Nanobody designs against a FLYWCH-type domain-containing protein

The surface covered by this nanobody lay along a helical stretch near the end of the target sequence, with adjoining loops and a little strand. The target was a FLYWCH-type domain-containing protein from Tubulinosematidae, possibly a single domain of it. All structures and binding effects here were computed, not measured.

Target: MKEELLKLYSLKNRELMVYDEYIYGFDKNNKHNRSWRCKIKGCKGRLYTDYEDKDVIKTVSHDHDPIPLEVAHIMIINKLRGLI

Starting nanobody: EVQLVESGGGLVQPGGSLRLSCAASGGTSSINFMGWFRQAPGKEREFVAAISLSTGIAAYADSVKGRFTISADNSKNTAYLQMNSLKPEDTAVYYCAKLRGIGYYDWGQGTLVTVSS

Folding the sequences together gives this model.
Amino acid sequence: MKEELLKLYSLKNRELMVYDEYIYGFDKNNKHNRSWRCKIKGCKGRLYTDYEDKDVIKTVSHDHDPIPLEVAHIMIINKLRGLI
Amino acid sequence: EVQLVESGGGLVQPGGSLRLSCAASGGTSSINFMGWFRQAPGKEREFVAAISLSTGIAAYADSVKGRFTISADNSKNTAYLQMNSLKPEDTAVYYCAKLRGIGYYDWGQGTLVTVSS
Repeated sequence: MKEELLKLYSLKNRELMVYDEYIYGFDKNNKHNRSWRCKIKGCKGRLYTDYEDKDVIKTVSHDHDPIPLEVAHIMIINKLRGLI
Repeated sequence: EVQLVESGGGLVQPGGSLRLSCAASGGTSSINFMGWFRQAPGKEREFVAAISLSTGIAAYADSVKGRFTISADNSKNTAYLQMNSLKPEDTAVYYCAKLRGIGYYDWGQGTLVTVSS
């Protein structure tokens, strides 16, 4: 869980990505990658993945500590909805 | 301001079992979601398992999946961690946690689990 990409979904079915105990929302497709924005309001953390969302290309540091319990919470919600 | 008290830690041989409890008391909020973390000497605290008290649905770290089972008793505001097939690498102080707000947890004092032959 800590060093692997895990795709999850919000209650509104938006893509979420979990990596290294942080939660990201999808931002945009770029020319060579996909970018993801930390879900914590105001945080400058970013994640960049390949187009298949299989590999991490780079990250930008977060303004806060990892949020593992929140990760577990959204995982449980996704499990309840049958999405994982 | 929920007070969390862990219990059930101890010394066991590899392959053994232990059951941890985390009782929540105090504060003004209902306990809806509780988790377990552990910290081995010289290592970062890591997630172990969590449970929704209202649904009973759980999530586990890959390292414990299939060996540990988290459960809850809503009437007692208590979560349990059944640890089976224990290995030396499970040796750690185990902490109970509750989500207070985004990025803010209430923590217990910890209970030591030692797995040694």

Numbering runs sequentially along each chain, not by an antibody scheme. The starting nanobody could not be placed reliably on the target. Each design was made from the best design so far.

Design 1. With F33T applied, predicted binding was enhanced. The binder now took a definite pose, in which Thr33 of CDR1 lay against target His73 and hydrogen-bonded to it. The smaller side chain may have fitted where a phenyl ring could not. The edit was kept.

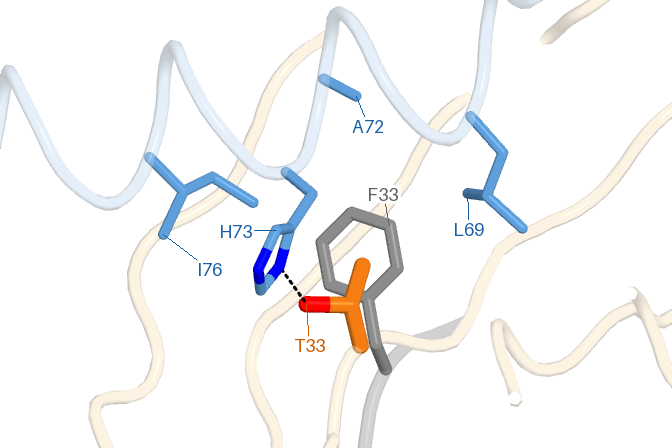
F33T beside target Leu69, Ala72, His73 and Ile76, with the old side chain gray, the new one orange and target residues blue. Each close-up shows one of several predicted models, with close polar atoms joined by dashes; some don't hold up in repeat predictions, and the text doesn't count them.

Design 2. Given I57F, the variant was expected to bind less well than the best design so far. In CDR2, Ile57 had contacted target Ile76, Lys79 and Leu80. Phe57 missed Lys79, which also lost its hydrogen bond to the backbone of binder Ala58. The bulkier ring probably displaced this segment, and Ile57 stayed.

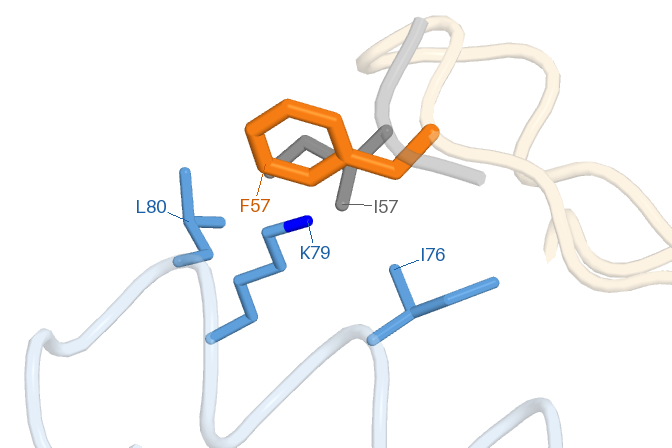
I57F with target Ile76, Lys79 and Leu80.

Design 3. S52L was predicted to leave binding about unchanged. CDR2 Ser52 had only grazed target Ile76, whereas leucine packed against it. However, binder Ile57 and Ala58 lost hold of target Lys79, perhaps cancelling the hydrophobic gain. The edit was not kept.

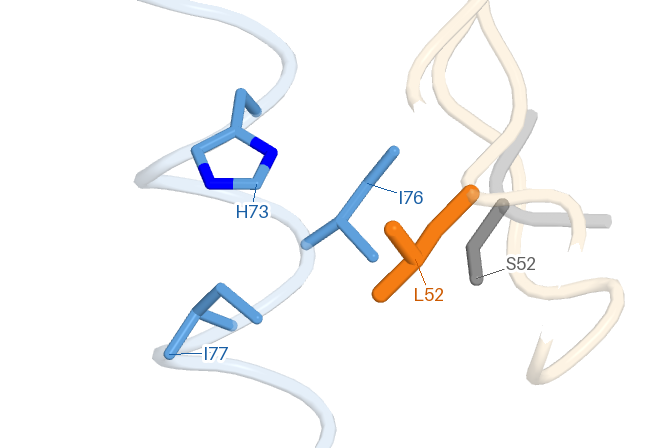
S52L with target His73, Ile76 and Ile77.

Design 4. A50Q was classed as strongly reducing predicted affinity. CDR2 Ala50 had lightly touched target Leu69, Ala72 and Ile76, and with glutamine no reliable pose emerged. A longer, polar side chain probably suited this hydrophobic spot poorly. Ala50 stayed.

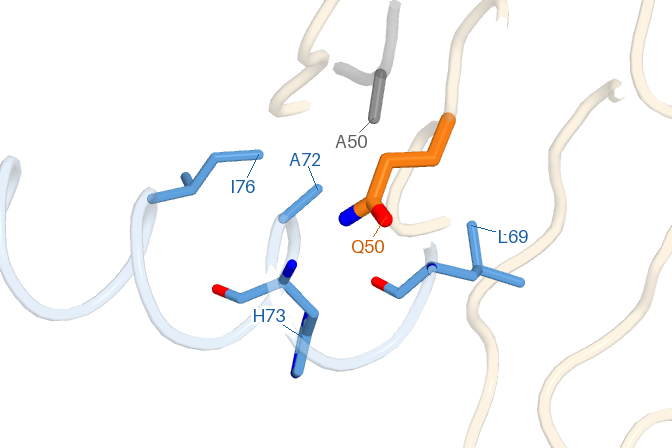
A50Q with target Leu69, Ala72, His73 and Ile76.

Design 5. What I31S did to modelled binding was leave it much as it was. CDR1 Ile31 had merely brushed target His73, and serine made no lasting contact, suggesting a peripheral position. Binder Ile102 also left target Glu70 at no evident cost. The edit was set aside.

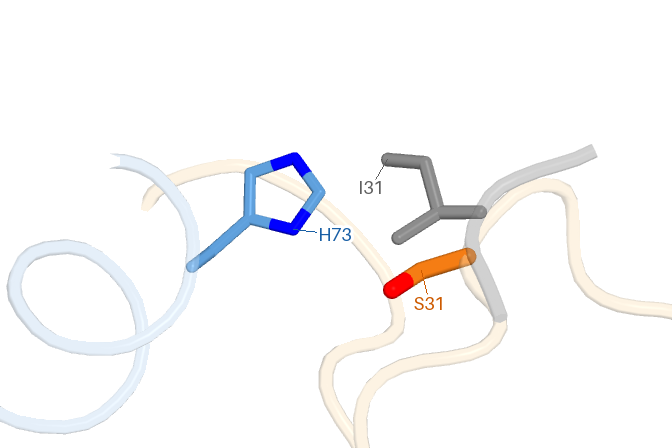
I31S with target His73.

Design 6. With T33V applied, predicted binding was roughly maintained. Valine, shaped like threonine but lacking its hydroxyl, still met target His73 without the hydrogen bond. Binder Ser52 gained contact with target Ile76, while binder Ile102 lost target Glu70. Shape seemed sufficient in this background, but Thr33 stayed.

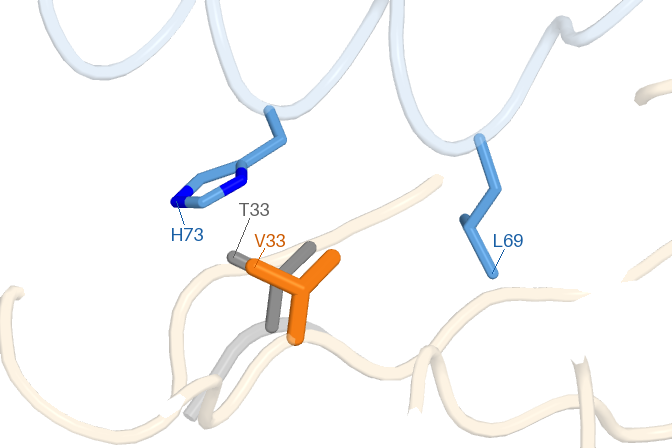
T33V with target Leu69 and His73.

Design 7. Given G35K, binding was expected to fall far short of the best design so far. CDR1 Gly35 had sat just within reach of target Leu69, and the variant could not be placed with confidence. There was probably no room for a long, charged side chain. The edit was dropped.

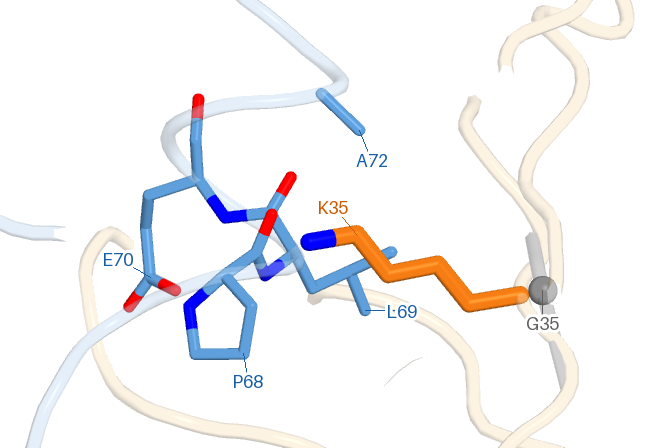
G35K laid onto the earlier design's pose, with target Pro68, Leu69, Glu70 and Ala72.

Design 8. G103S was predicted to make a poorer binder. The backbone of CDR3 Gly103 had hydrogen-bonded to target Glu70, and with serine the pose became uncertain. That bond may have required a backbone turn or close approach that glycine allows. Gly103 stayed.

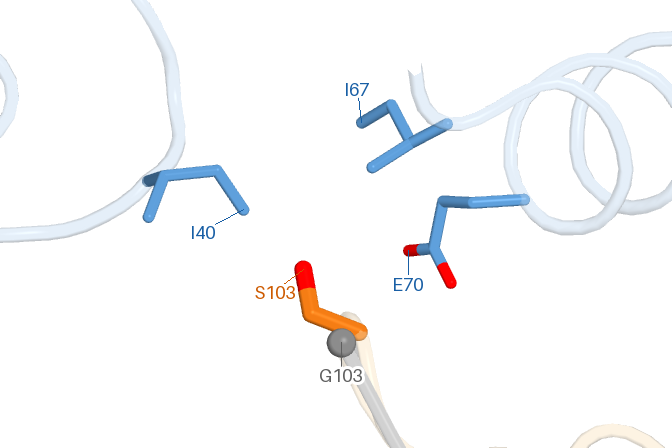
G103S with target Ile40, Ile67 and Glu70.

Design 9. Y105W was classed as sharply lowering computed affinity. CDR3 Tyr105 had rested against target Leu69 and Glu70, hydrogen-bonding to both, in Leu69's case through the backbone. Tryptophan, larger and without the hydroxyl, presumably could not reproduce this arrangement. No dependable pose remained, and the edit was dropped.

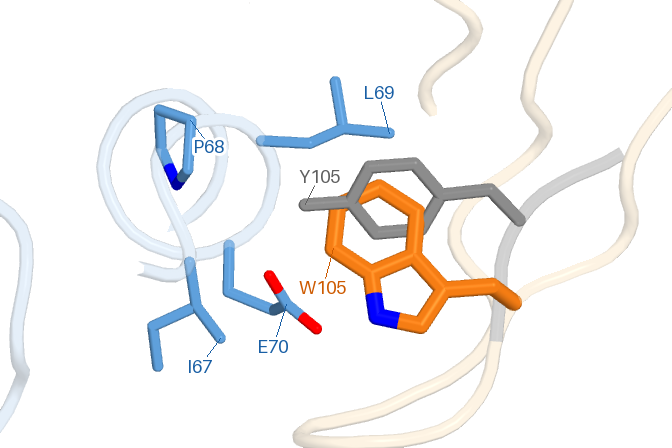
Y105W with target Ile67, Pro68, Leu69 and Glu70.

Design 10. What I102F did to predicted binding was strengthen it. CDR3 Ile102 had contacted only target Glu70, while phenylalanine also reached target Ile23 and Ile74. The ring apparently covered hydrophobic surface beyond isoleucine's reach. The edit was carried forward.

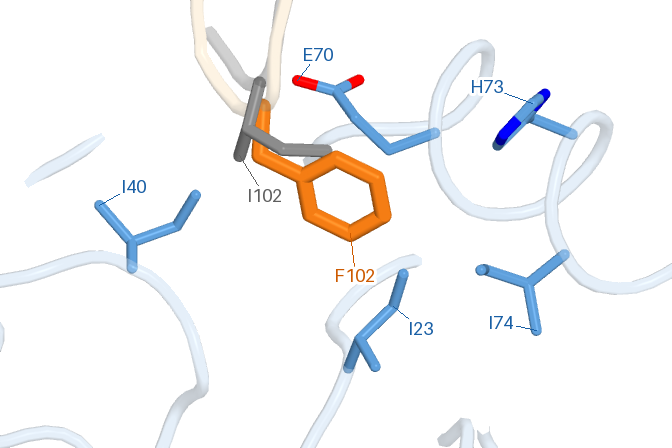
I102F with target Ile23, Ile40, Glu70, His73 and Ile74.

Design 11. With T55Y/I57F/Y105W applied, predicted binding was greatly reduced. CDR2 Thr55 had skimmed target Ile76 and Leu80, and the variant had no settled pose. The other two edits had each been unfavorable alone and could account for the loss, leaving the effect of T55Y unknown. None was kept.

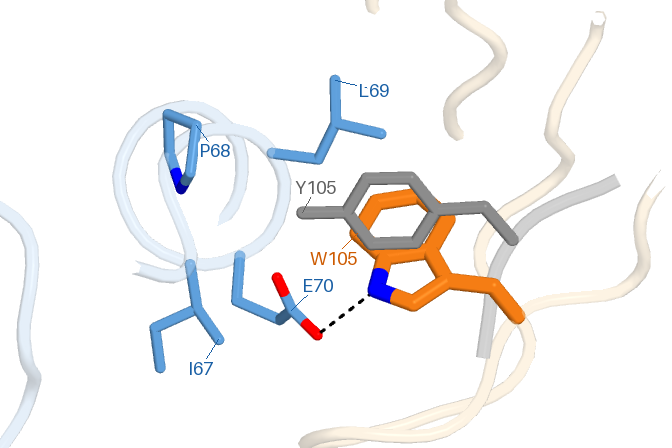
Y105W with target Ile67, Pro68, Leu69 and Glu70.

Design 12. Given I51K/G103T/Y105I, the variant was expected to bind far more weakly than the best design so far. It could not be positioned reliably. CDR2 Ile51 had scarcely met target Ile76, but binder Gly103 and Tyr105 had both hydrogen-bonded to target Glu70. Disturbing that pair was a plausible cause, though no edit was isolated. All were dropped.

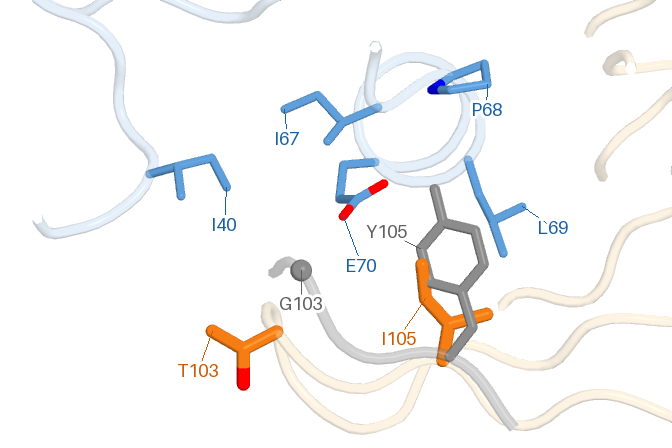
Y105I and G103T laid onto the earlier design's pose, with target Ile40, Ile67, Pro68, Leu69 and Glu70.

Design 13. G101S was predicted to make a better binder. At this CDR3 position, glycine and serine alike only grazed target Glu70, and binder Phe102 lost contact with target Ile23. The contacts did not explain the gain, although serine may have stiffened the loop. The edit was kept.

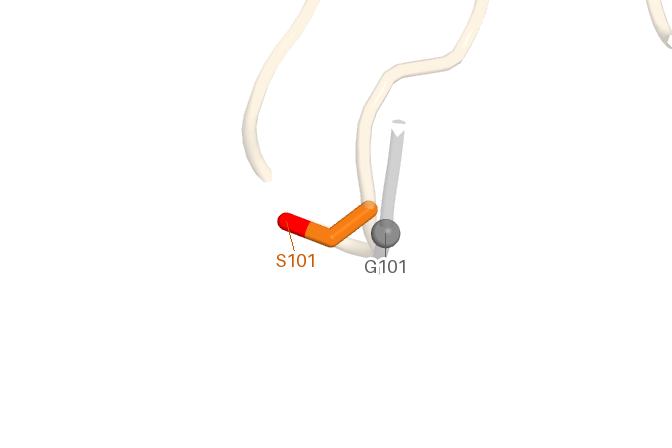
A close view of G101S.

Design 14. A59N/S101A/F102Y was classed as about neutral for predicted affinity. In CDR2, Asn59 added target Met75 and Ile76 to alanine's contact with target Ala72. In CDR3, Ala101 remained marginal, and Tyr102 held target Glu70 and His73 but lost Ile74. Binder Thr33 also left target Leu69. Gains and losses may have balanced, and the edits were set aside.

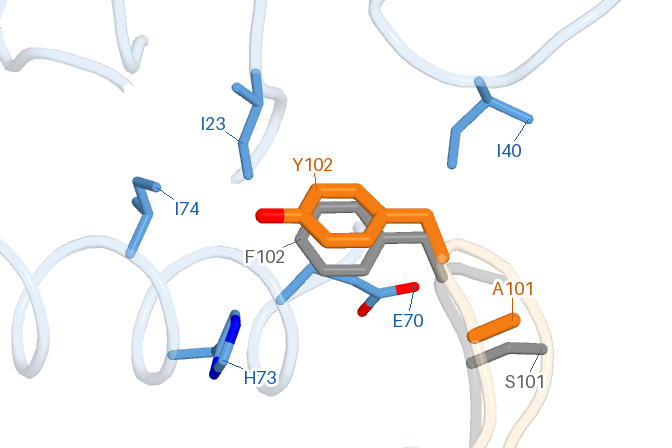
F102Y and S101A with target Ile23, Ile40, Glu70, His73 and Ile74.

Design 15. What T33V did to modelled binding this time was weaken it greatly. Valine still touched target His73 but lost threonine's hydrogen bond to it and its packing against target Leu69. Binder Phe47 left target Ala72, and binder Ile57 and Ala58 left target Lys79, although binder Ser52 gained target Ile76. The same edit had been neutral in design 6, so its cost apparently depended on the intervening CDR3 edits. Thr33 stayed.

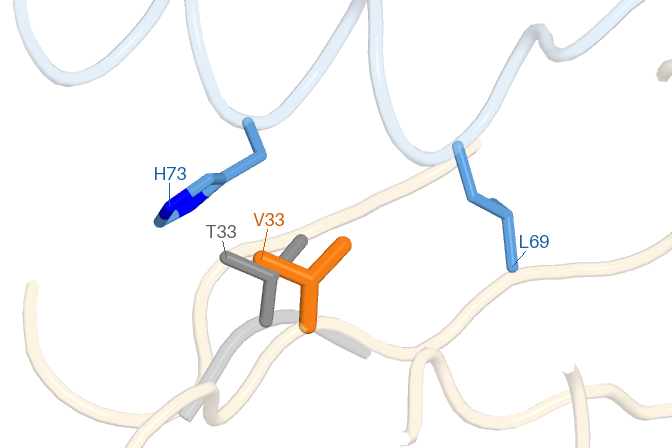
T33V with target Leu69 and His73.

Design 16. With S52L/K98T/L99V applied, predicted binding was enhanced. Binder Leu52 packed against target His73, Ile76 and Ile77, where serine had hardly reached Ile76. In CDR3, Thr98 only brushed target Leu69, as lysine had, and Val99 kept target Leu69 and Glu70 but released His73. Binder Phe102 gained target Lys39 and Ile40, binder Phe47 traded target Ala72 for Leu69, and binder Thr33 lost its contacts with target His73. S52L alone had been neutral in an earlier background, so the edits may have repacked the interface together. All three were kept.

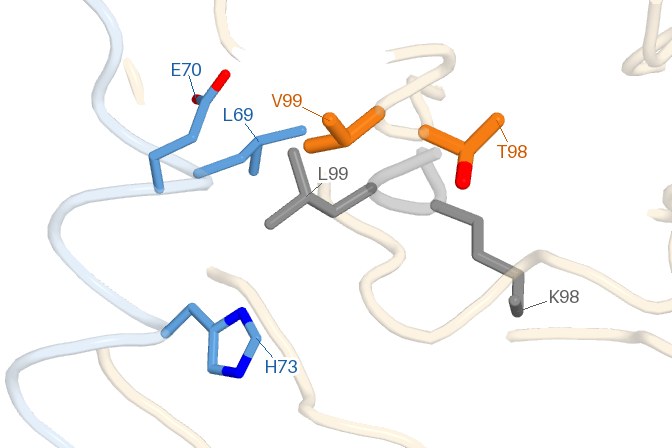
L99V and K98T with target Leu69, Glu70 and His73.

Design 17. Given A58G, the variant was expected to bind about as well as the best design so far. Either residue at this CDR2 position made only glancing contact with target Ile76, so the methyl group seemed to matter little. Binder Thr33 lost target Leu69 and binder Tyr105 lost target Ile67, without clear cost. Ala58 stayed.

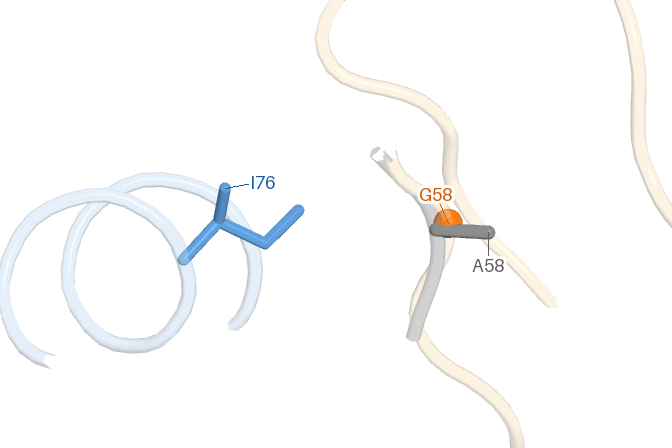
A58G with target Ile76.

The best overall was design 16, carrying F33T/S52L/K98T/L99V/G101S/I102F. It had a confidently modelled interface and was predicted to bind far better than the starting nanobody.

Final nanobody: EVQLVESGGGLVQPGGSLRLSCAASGGTSSINTMGWFRQAPGKEREFVAAILLSTGIAAYADSVKGRFTISADNSKNTAYLQMNSLKPEDTAVYYCATVRSFGYYDWGQGTLVTVSS

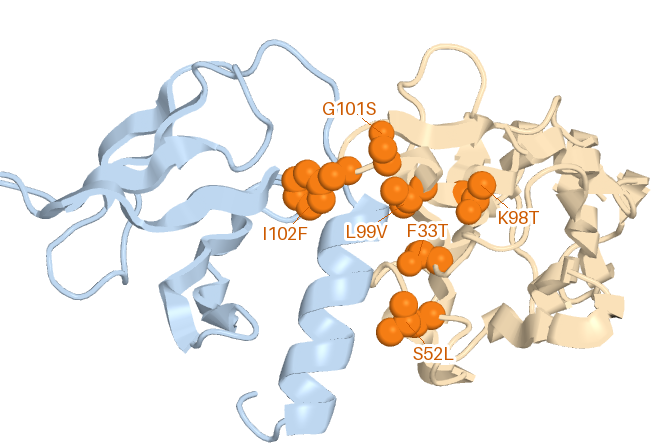
The final complex, with the target pale blue, the binder pale orange and side chains that differ from the start as orange spheres.

The predictions favored hydrophobic cover along the target's helical stretch, anchored by hydrogen bonds at target Leu69 and Glu70. Binder Tyr105 and the Gly103 backbone supplied those bonds, while binder Thr33, Val99 and framework Phe37 and Phe47 surrounded target Leu69. Binder position 33 favored a small side chain, with threonine more dependable than valine, even though its hydrogen bond was absent at the end.

Farther along, the binder's aliphatic Leu52 and Ile57, with Thr55, covered target His73, Ile76, Ile77 and Leu80. In CDR3, the predictions favored serine over glycine at 101 and an aromatic ring at 102, which reached target Ile23, Lys39, Ile40 and Ile67. They disfavored long polar or charged side chains at binder positions 35 and 50, phenylalanine at 33 or 57, and every tested replacement of Gly103 or Tyr105.